Q: Which residue stands out at this site on the YcfA-like protein from Bacillota?

A: An arginine on a target helix, surrounded by both chains of the binder, an antibody Fv. All structures and outcomes here are computed predictions, untested by experiment.

Q: The target sequence is: MKSYSSREILKILNADGWYEVNCVGDHHQFKHPIKKGKVTVPHPKKDLPIRTVKSIFKQAGINIS

The starting antibody, numbered sequentially along each chain, is: VH: QVQLVQSGAEVKKPGASVKVSCKASGYTFTTNEMNWVRQATGQGLEWMGWMDGNSGITGYAQKFQGRVTMTRNTSISTAYMELSSLRSEDTAVYYCARAQLLDPSTHSFAMDVWGQGTTVTVSS VL: QSVLTQPPSVSAAPGQKVTISCSGSSSNIGSRNVYWYQQLPGTAPKLLIYSNNKRPSGIPDRFSGSKSGTSATLGITGLQTGDEADYYCGTLDRSLDGAEVFGGGTKLTVL

Backbone model:
């Protein structure tokens, strides 16, 4: 799996319809109009840990390639 | 039809600020990232920064950090770029460009629609 | 000095083929997708190629892209006088906090 910056993750989330509802510290929280649950992204981050990227994609129901 | 229409040309003195608007139509403004790119006469493209249309989260190129502010008004689908403490070397055409997801399988984005450009001239 | 290196100019006759190179590094072309823009005189840039080698709707197949290692290439066949323009490669750069970076541009002259 390649590395992702938080900017890249935010672009992917926005394209999938996730919108920000809250921010606590550097942790931005997102909801989706149809999908259930909440997604949290630390931002700004140059390189997100792979575990964090996998967790975000899983929570968002977004396939990674 | 997706379209970005920018505000008109500006003439400014050194030390002033300029605010360029970019009105989007033909797509849901909040689903895309807006970018700003400038081009001085006879020069290449220079990326200034991005703004998420939904959240308003921004990131600026290091060169412009502290002088540029990007904002939006989602109710009128309009993005803004304000550049302060203008100098003669800021004389350029300023473009807005939306980033669109063009390849979902690789999450590949590109700036697929550009505004017509706004000429900003800074002269003493 | 642009992050990505392009030749400043190329030229060829109508009907011929030209290639435009774009050289980067592992932090940009080597790890991220490449896009190409055409800028006709006096106009805004127009997207020609995304995802290294794909064309948006309306771009003819005589425009092609490829990427190998840290370099990318735009190919143009069947040159027309209307292809006379500046061409820019672009990508993201990991070392610049995910900033967009462009090549310095290549002026194509169709003789």
């Amino acid at each position: 799996m390649k590395s992702y910056s938080s900017r890249e993750i935010l672009k992917i989330l926005n394209a999938d319809g996730w919108y920000e509802v809250n921010c606590v510290g550097d942790h931005h929280q997102f909801k989706h109009p149809i999908k259930k649950g909440k997604v949290t992204v630390p931002h700004p981050k140059k390189d997100l840990p792979i575990r964090t990227v996998k967790s975000i994609f899983k929570q968002a129901g977004i396939n990674i390639s | 039809q997706v379209q970005l229409v920018q505000s008109g040309a500006e003439v400014k003195k050194p030390g002033a600020s300029v605010k360029v608007s970019c009105k989007a139509s033909g797509y849901t403004f909040t689903t895309n990232e807006m970018n700003w790119v400038r081009q001085a006469t006879g020069q290449g493209l220079e990326w200034m920064g991005w703004m998420d249309g939904n959240s308003g989260i921004t990131g600026y190129a290091q060169k412009f950090q502290g002088r540029v502010t990007m904002t939006r008004n989602t109710s009128i689908s309009t993005a803004y770029m304000e550049l302060s403490s203008l100098r003669s070397e800021d004389t350029a055409v300023y473009y807005c460009a939306r980033a669109q997801l063009l390849d979902p399988s690789t999450h590949s984005f590109a700036m697929d629609v550009w505004g017509q450009g706004t000429t900003v001239t800074v002269s003493s | 000095q642009s992050v990505l290196t392009q030749p400043p100019s190329v030229s060829a006759a109508p009907g011929q083929k030209v290639t435009i190179s774009c050289s980067g590094s592992s932090s940009n072309i080597g790890s991220r997708n490449v896009y190409w823009y055409q800028q006709l005189p006096g106009t805004a840039p127009k997207l020609l190629i995304y995802s290294n080698n794909k064309r948006p709707s309306g771009i003819p197949d005589r425009f092609s892209g490829s990427k190998s290692g840290t370099s990318a290439t735009l190919g143009i066949t069947g040159l027309q006088t209307g292809d006379e323009a500046d061409y820019y490669c672009g990508t993201l750069d990991r070392s610049l906090d995910g900033a967009e970076v462009f090549g310095g541009g290549t002026k194509l002259t169709v003789l």

How is that arginine held?

A: Target R7 forms salt bridges with heavy-chain E33 and light-chain E100, hydrogen-bonds to heavy-chain N35 and the light-chain G98 backbone, and rests against heavy-chain W50. This design is our first baseline, and only a variant that outranks the baseline replaces it.

Q: What does heavy-chain N54F do in CDR-H2?

A: It ranks lower. Asparagine lightly touches target N14, W18, Y19 and E20. Phenylalanine may be too bulky there, but the variant has no reliable pose to show it.

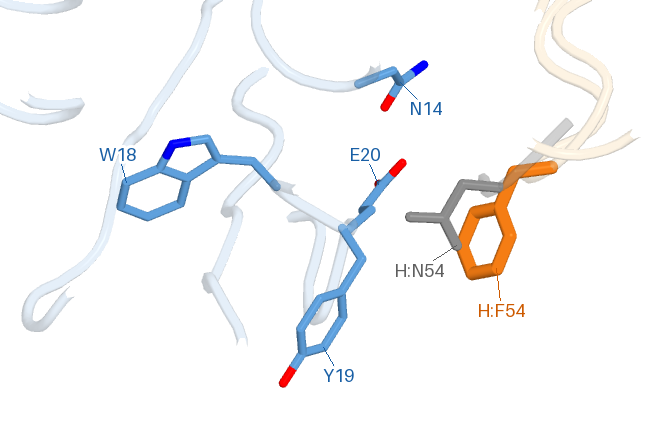
Heavy-chain N54F, with the old side chain gray, the new one orange, and target N14, W18, Y19 and E20 blue. The close-ups each come from a single predicted structure, whose polar contacts are dashed; a bond that most other predictions lack is treated as absent in the text.

Q: And light-chain R32K, in CDR-L1?

A: The ranking is essentially unchanged, so arginine stays. Lysine keeps the salt bridge to target E8 and the hydrogen bond to the target S3 backbone. It avoids the nearby like charge of target K2, but heavy-chain S105 loses its backbone hydrogen bond to target S65.

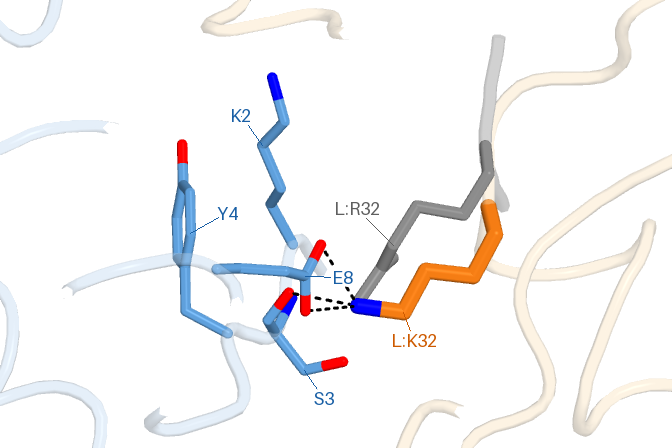
Light-chain R32K beside target K2, S3, Y4 and E8.

Q: What about heavy-chain F109Q, in CDR-H3?

A: Predicted affinity falls. Phenylalanine lies against K11, I12 and A15 on the target helix. A polar amide probably suits that largely nonpolar surface less well, though its placement is uncertain.

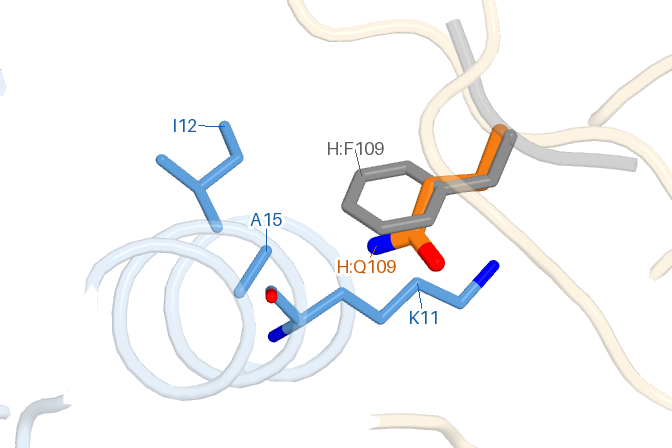
Heavy-chain F109Q with target K11, I12 and A15.

Q: How does heavy-chain N35E fare in CDR-H1?

A: It is computed to be unfavorable. Asparagine hydrogen-bonds to target R7, while glutamate yields no dependable pose. Since R7 already has acidic partners, another may add crowding and repulsion.

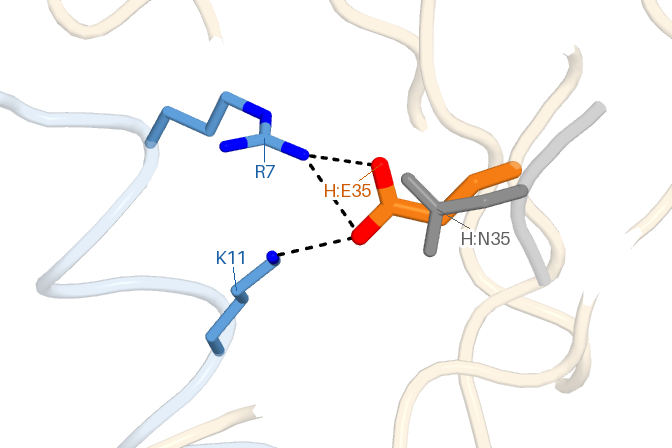
Heavy-chain N35E near target R7 and K11.

Q: What happens with heavy-chain F109Y?

A: It is inferior by the score. Tyrosine adds only a hydroxyl, which may be hard to accommodate where the ring meets target K11, I12 and A15. The new contacts are unresolved.

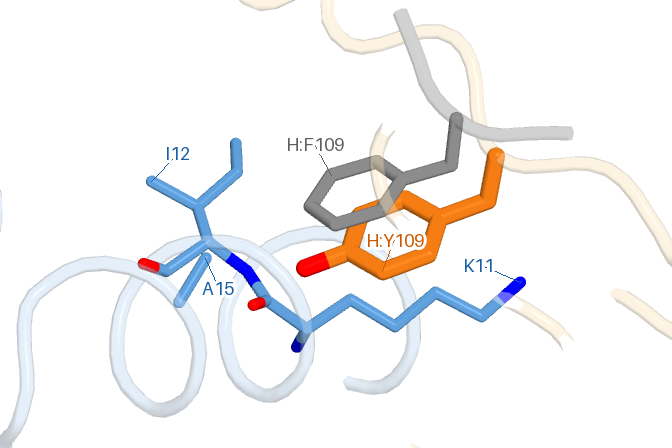
Heavy-chain F109Y beside target K11, I12 and A15.

Q: And heavy-chain N35H?

A: This variant ranks lower. An imidazole ring may not reproduce asparagine's hydrogen bond to target R7, but the modelled pose is too doubtful to tell.

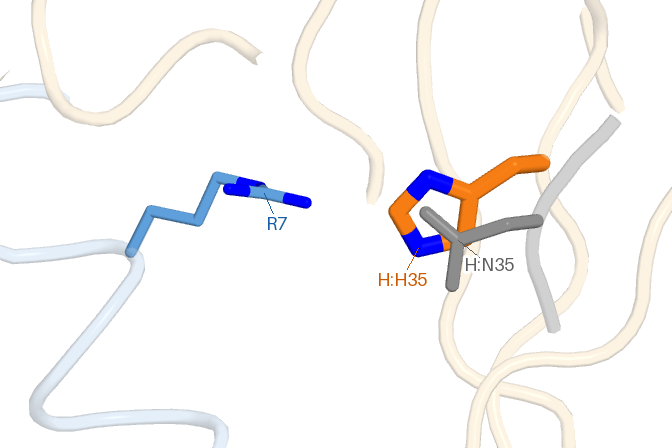
Heavy-chain N35H next to target R7.

Q: How about heavy-chain F109M?

A: Predicted affinity falls. Methionine is hydrophobic but flexible, so perhaps target K11, I12 and A15 prefer a flat, rigid partner. Without a trustworthy pose, that remains an inference.

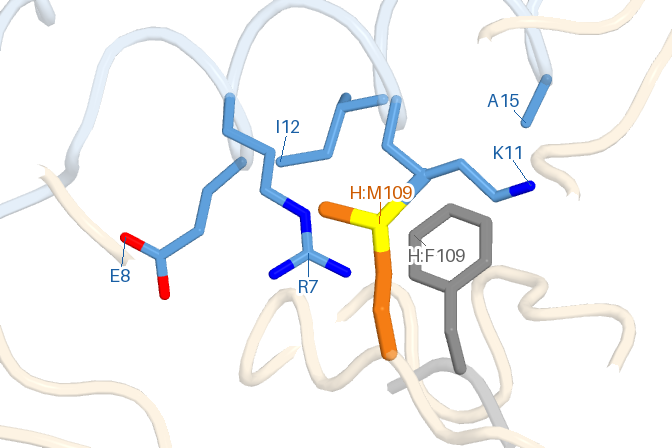
Heavy-chain F109M among target R7, E8, K11, I12 and A15.

Q: What does light-chain G98A do in CDR-L3?

A: It ranks higher and becomes the baseline. Both residues hydrogen-bond to target R7 through their backbone, so the contacts offer no clear explanation. The methyl group might steady the loop or fill a little space.

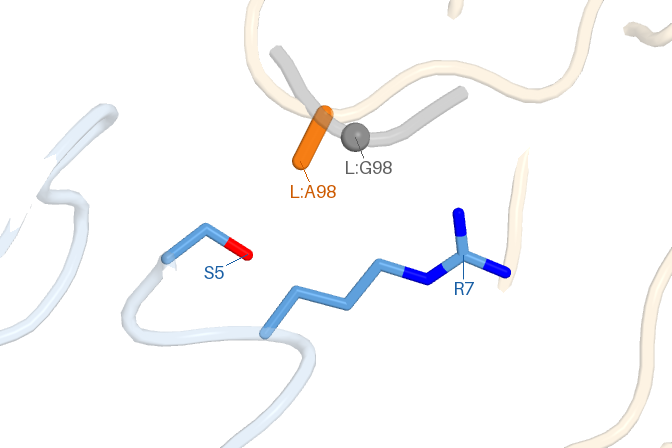
Light-chain G98A with target S5 and R7.

Q: And heavy-chain D52N, in CDR-H2?

A: Predicted affinity rises, and the change is kept. Aspartate hydrogen-bonds to target N14, whereas asparagine only grazes target L10 and N14. However, the heavy-chain T31 backbone gains a hydrogen bond to that same N14, so removing the charge may let the neighboring loops settle better.

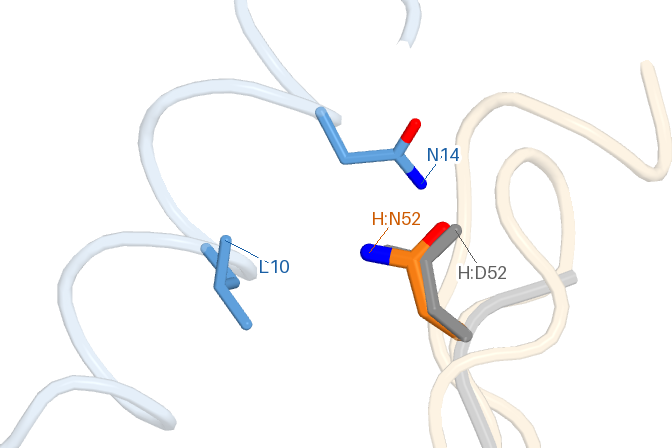
Heavy-chain D52N near target L10 and N14.

Q: What if heavy-chain G53F and I57P come together in CDR-H2?

A: The variant ranks far lower. Glycine brushes target N14, while phenylalanine finds no consistent contact. Isoleucine covers target L10, H28 and H43, of which proline retains only L10. Lost packing or a distorted loop could be responsible, and neither change can be blamed alone.

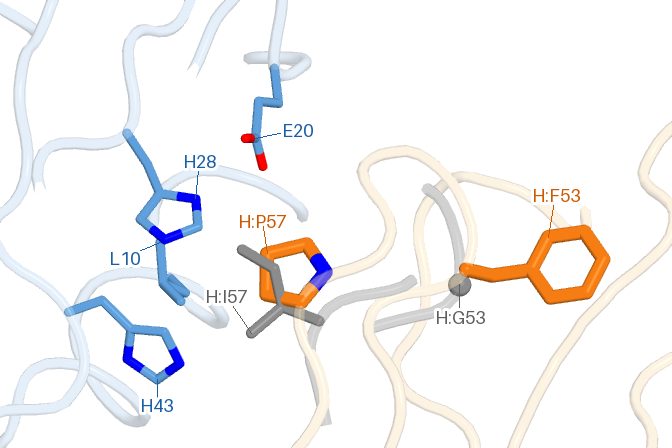
Heavy-chain I57P and G53F with target L10, E20, H28 and H43.

Q: And heavy-chain I57Y by itself?

A: It is inferior by the score. Isoleucine's close packing gives way to glancing contacts with target L10, E20, H28 and H43, suggesting that the larger ring fits this patch poorly.

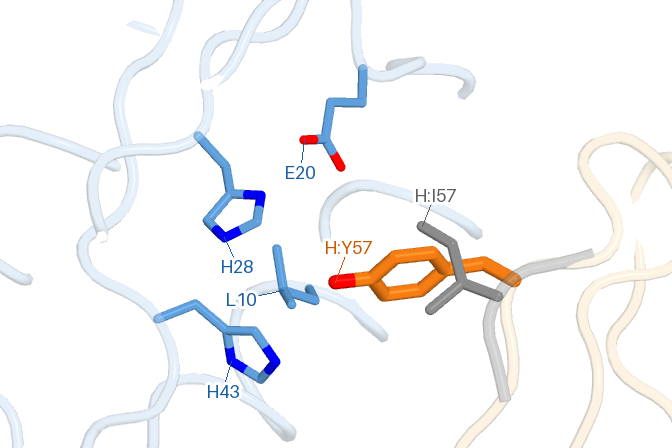
Heavy-chain I57Y near target L10, E20, H28 and H43, with the old binder laid onto the new pose.

Q: What about heavy-chain F109Y with light-chain S95K, in CDR-L3?

A: The pair is computed to be strongly unfavorable. In the baseline, the phenylalanine sits on target K11, I12 and A15, and the serine skims target K46. The variant cannot be placed reliably. Repulsion between lysines might compound the penalty seen earlier for tyrosine, but S95K's share is unknown.

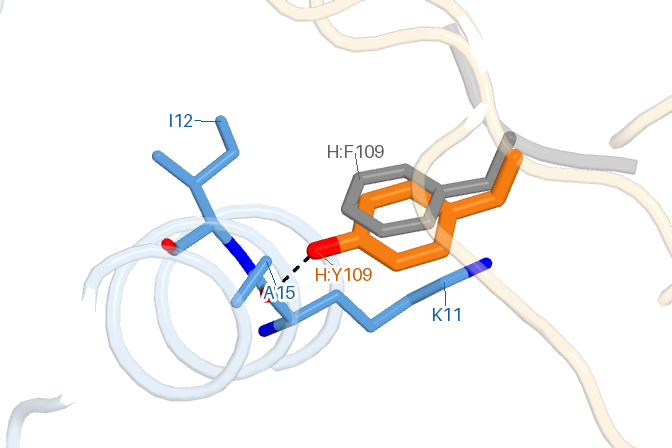
Heavy-chain F109Y facing target K11, I12 and A15.

Q: How do heavy-chain T31R, in CDR-H1, and A99L, in CDR-H3, fare together?

A: They are superior by the score, and both enter the baseline. Threonine uses its own backbone to bond with target N14; arginine hydrogen-bonds to the backbone of target N14 and A15 and leans on G17. Exposed carbonyls at a helix end generally suit a positive side chain. Leucine lightly touches target R7 as well as K11, which alanine already grazes.

Elsewhere, heavy-chain N54 gains a hydrogen bond to the target E20 backbone, while heavy-chain E33 loses a salt bridge it makes with target K11 in the preceding baseline. This variant cannot divide the credit between its changes.

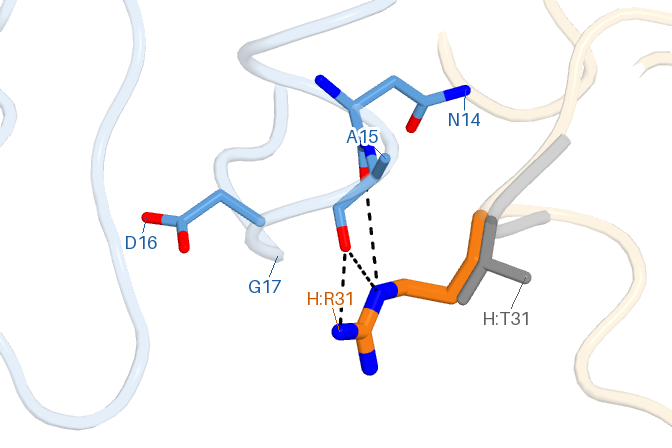
Heavy-chain T31R beside target N14, A15, D16 and G17.

Q: What does heavy-chain R31I do?

A: Predicted affinity falls. Isoleucine makes only a hydrogen bond from its backbone to target N14, and heavy-chain N54 loses its bond to target E20. With heavy-chain L99 still present, this suggests that arginine itself contributes.

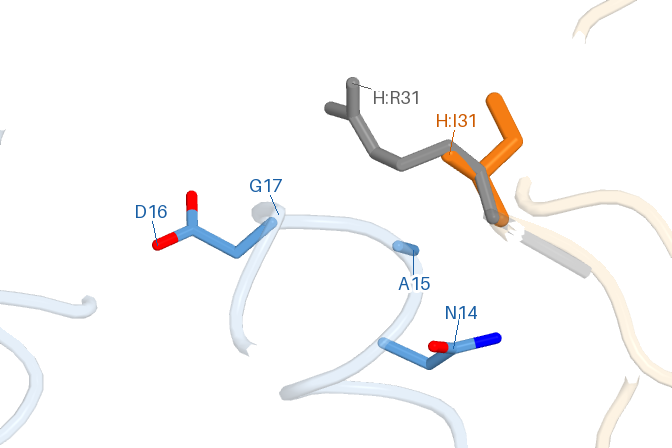
Heavy-chain R31I with target N14, A15, D16 and G17.

Q: And heavy-chain I57S?

A: It ranks lower. Serine loses target L10 and scarcely reaches H28 and H43. Taken with tyrosine, this points to a preference for a medium-sized hydrophobic side chain.

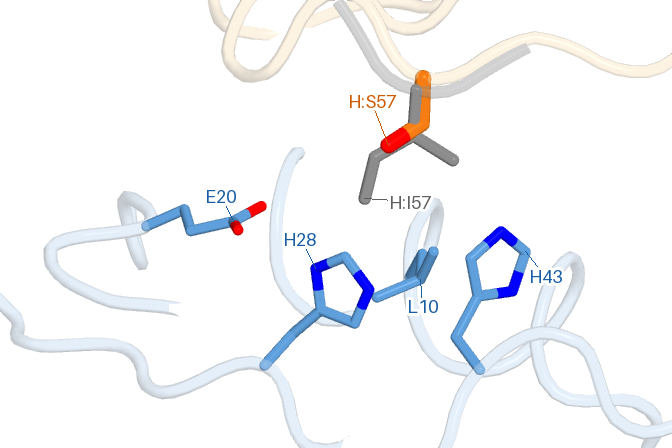
Heavy-chain I57S near target L10, E20, H28 and H43.

Q: What about heavy-chain N54P?

A: Predicted affinity falls sharply. In this baseline, asparagine rests on target Y19 and hydrogen-bonds to the E20 backbone. Proline, which cannot donate a hydrogen bond and may bend the loop, contacts target N14 instead. Packing against target K11 also shifts from heavy-chain E33 to heavy-chain L99.

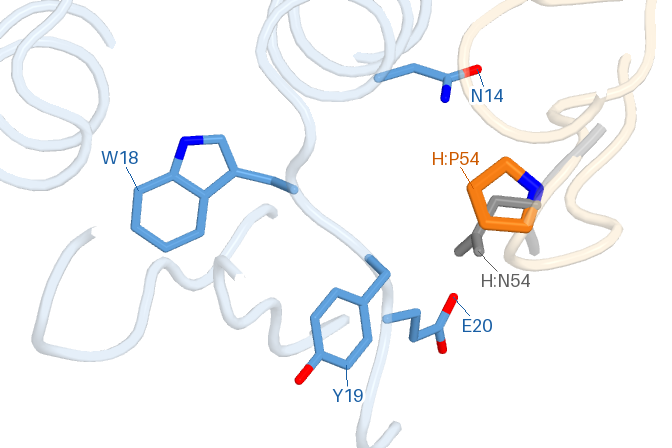
Heavy-chain N54P beside target N14, W18, Y19 and E20.

Q: Which design is best overall?

A: The one carrying light-chain G98A and heavy-chain D52N, T31R and A99L. It ranks far higher than the start, with a confidently predicted interface. In that model, heavy-chain N52 does hydrogen-bond to target N14, and light-chain A98 also packs against target R7.

Its sequence is: VH: QVQLVQSGAEVKKPGASVKVSCKASGYTFTRNEMNWVRQATGQGLEWMGWMNGNSGITGYAQKFQGRVTMTRNTSISTAYMELSSLRSEDTAVYYCARLQLLDPSTHSFAMDVWGQGTTVTVSS VL: QSVLTQPPSVSAAPGQKVTISCSGSSSNIGSRNVYWYQQLPGTAPKLLIYSNNKRPSGIPDRFSGSKSGTSATLGITGLQTGDEADYYCGTLDRSLDAAEVFGGGTKLTVL

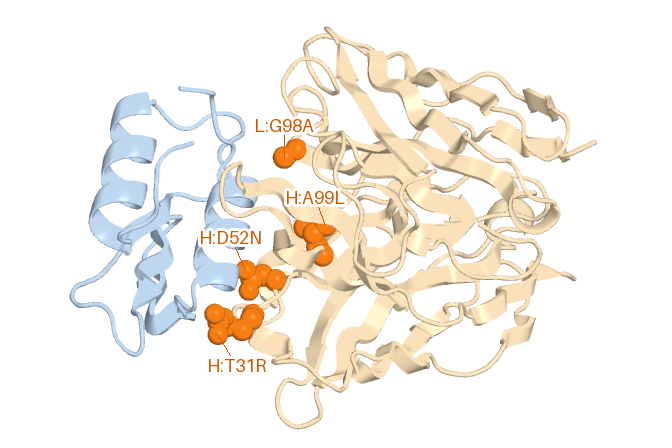
The whole final complex, with the target pale blue, the binder pale orange, and side chains that differ from the start as orange spheres.

Q: So what does this target want from a binder?

A: The predictions favor enclosing target R7 with the acids of heavy-chain E33 and light-chain E100, the ring of heavy-chain W50, the neutral amide of heavy-chain N35 and the small light-chain A98. Nonpolar packing is best served, among the residues tried, by phenylalanine at heavy-chain 109 and isoleucine at heavy-chain 57.

Around the end of the target helix and the following strand, they favor hydrogen-bond donors: heavy-chain R31, N52 and N54. At light-chain 32, either arginine or lysine can pair with target E8.

They argue against glutamate or histidine at heavy-chain 35, phenylalanine or proline at heavy-chain 54, a much larger or smaller side chain at heavy-chain 57, and even conservative replacements for heavy-chain F109.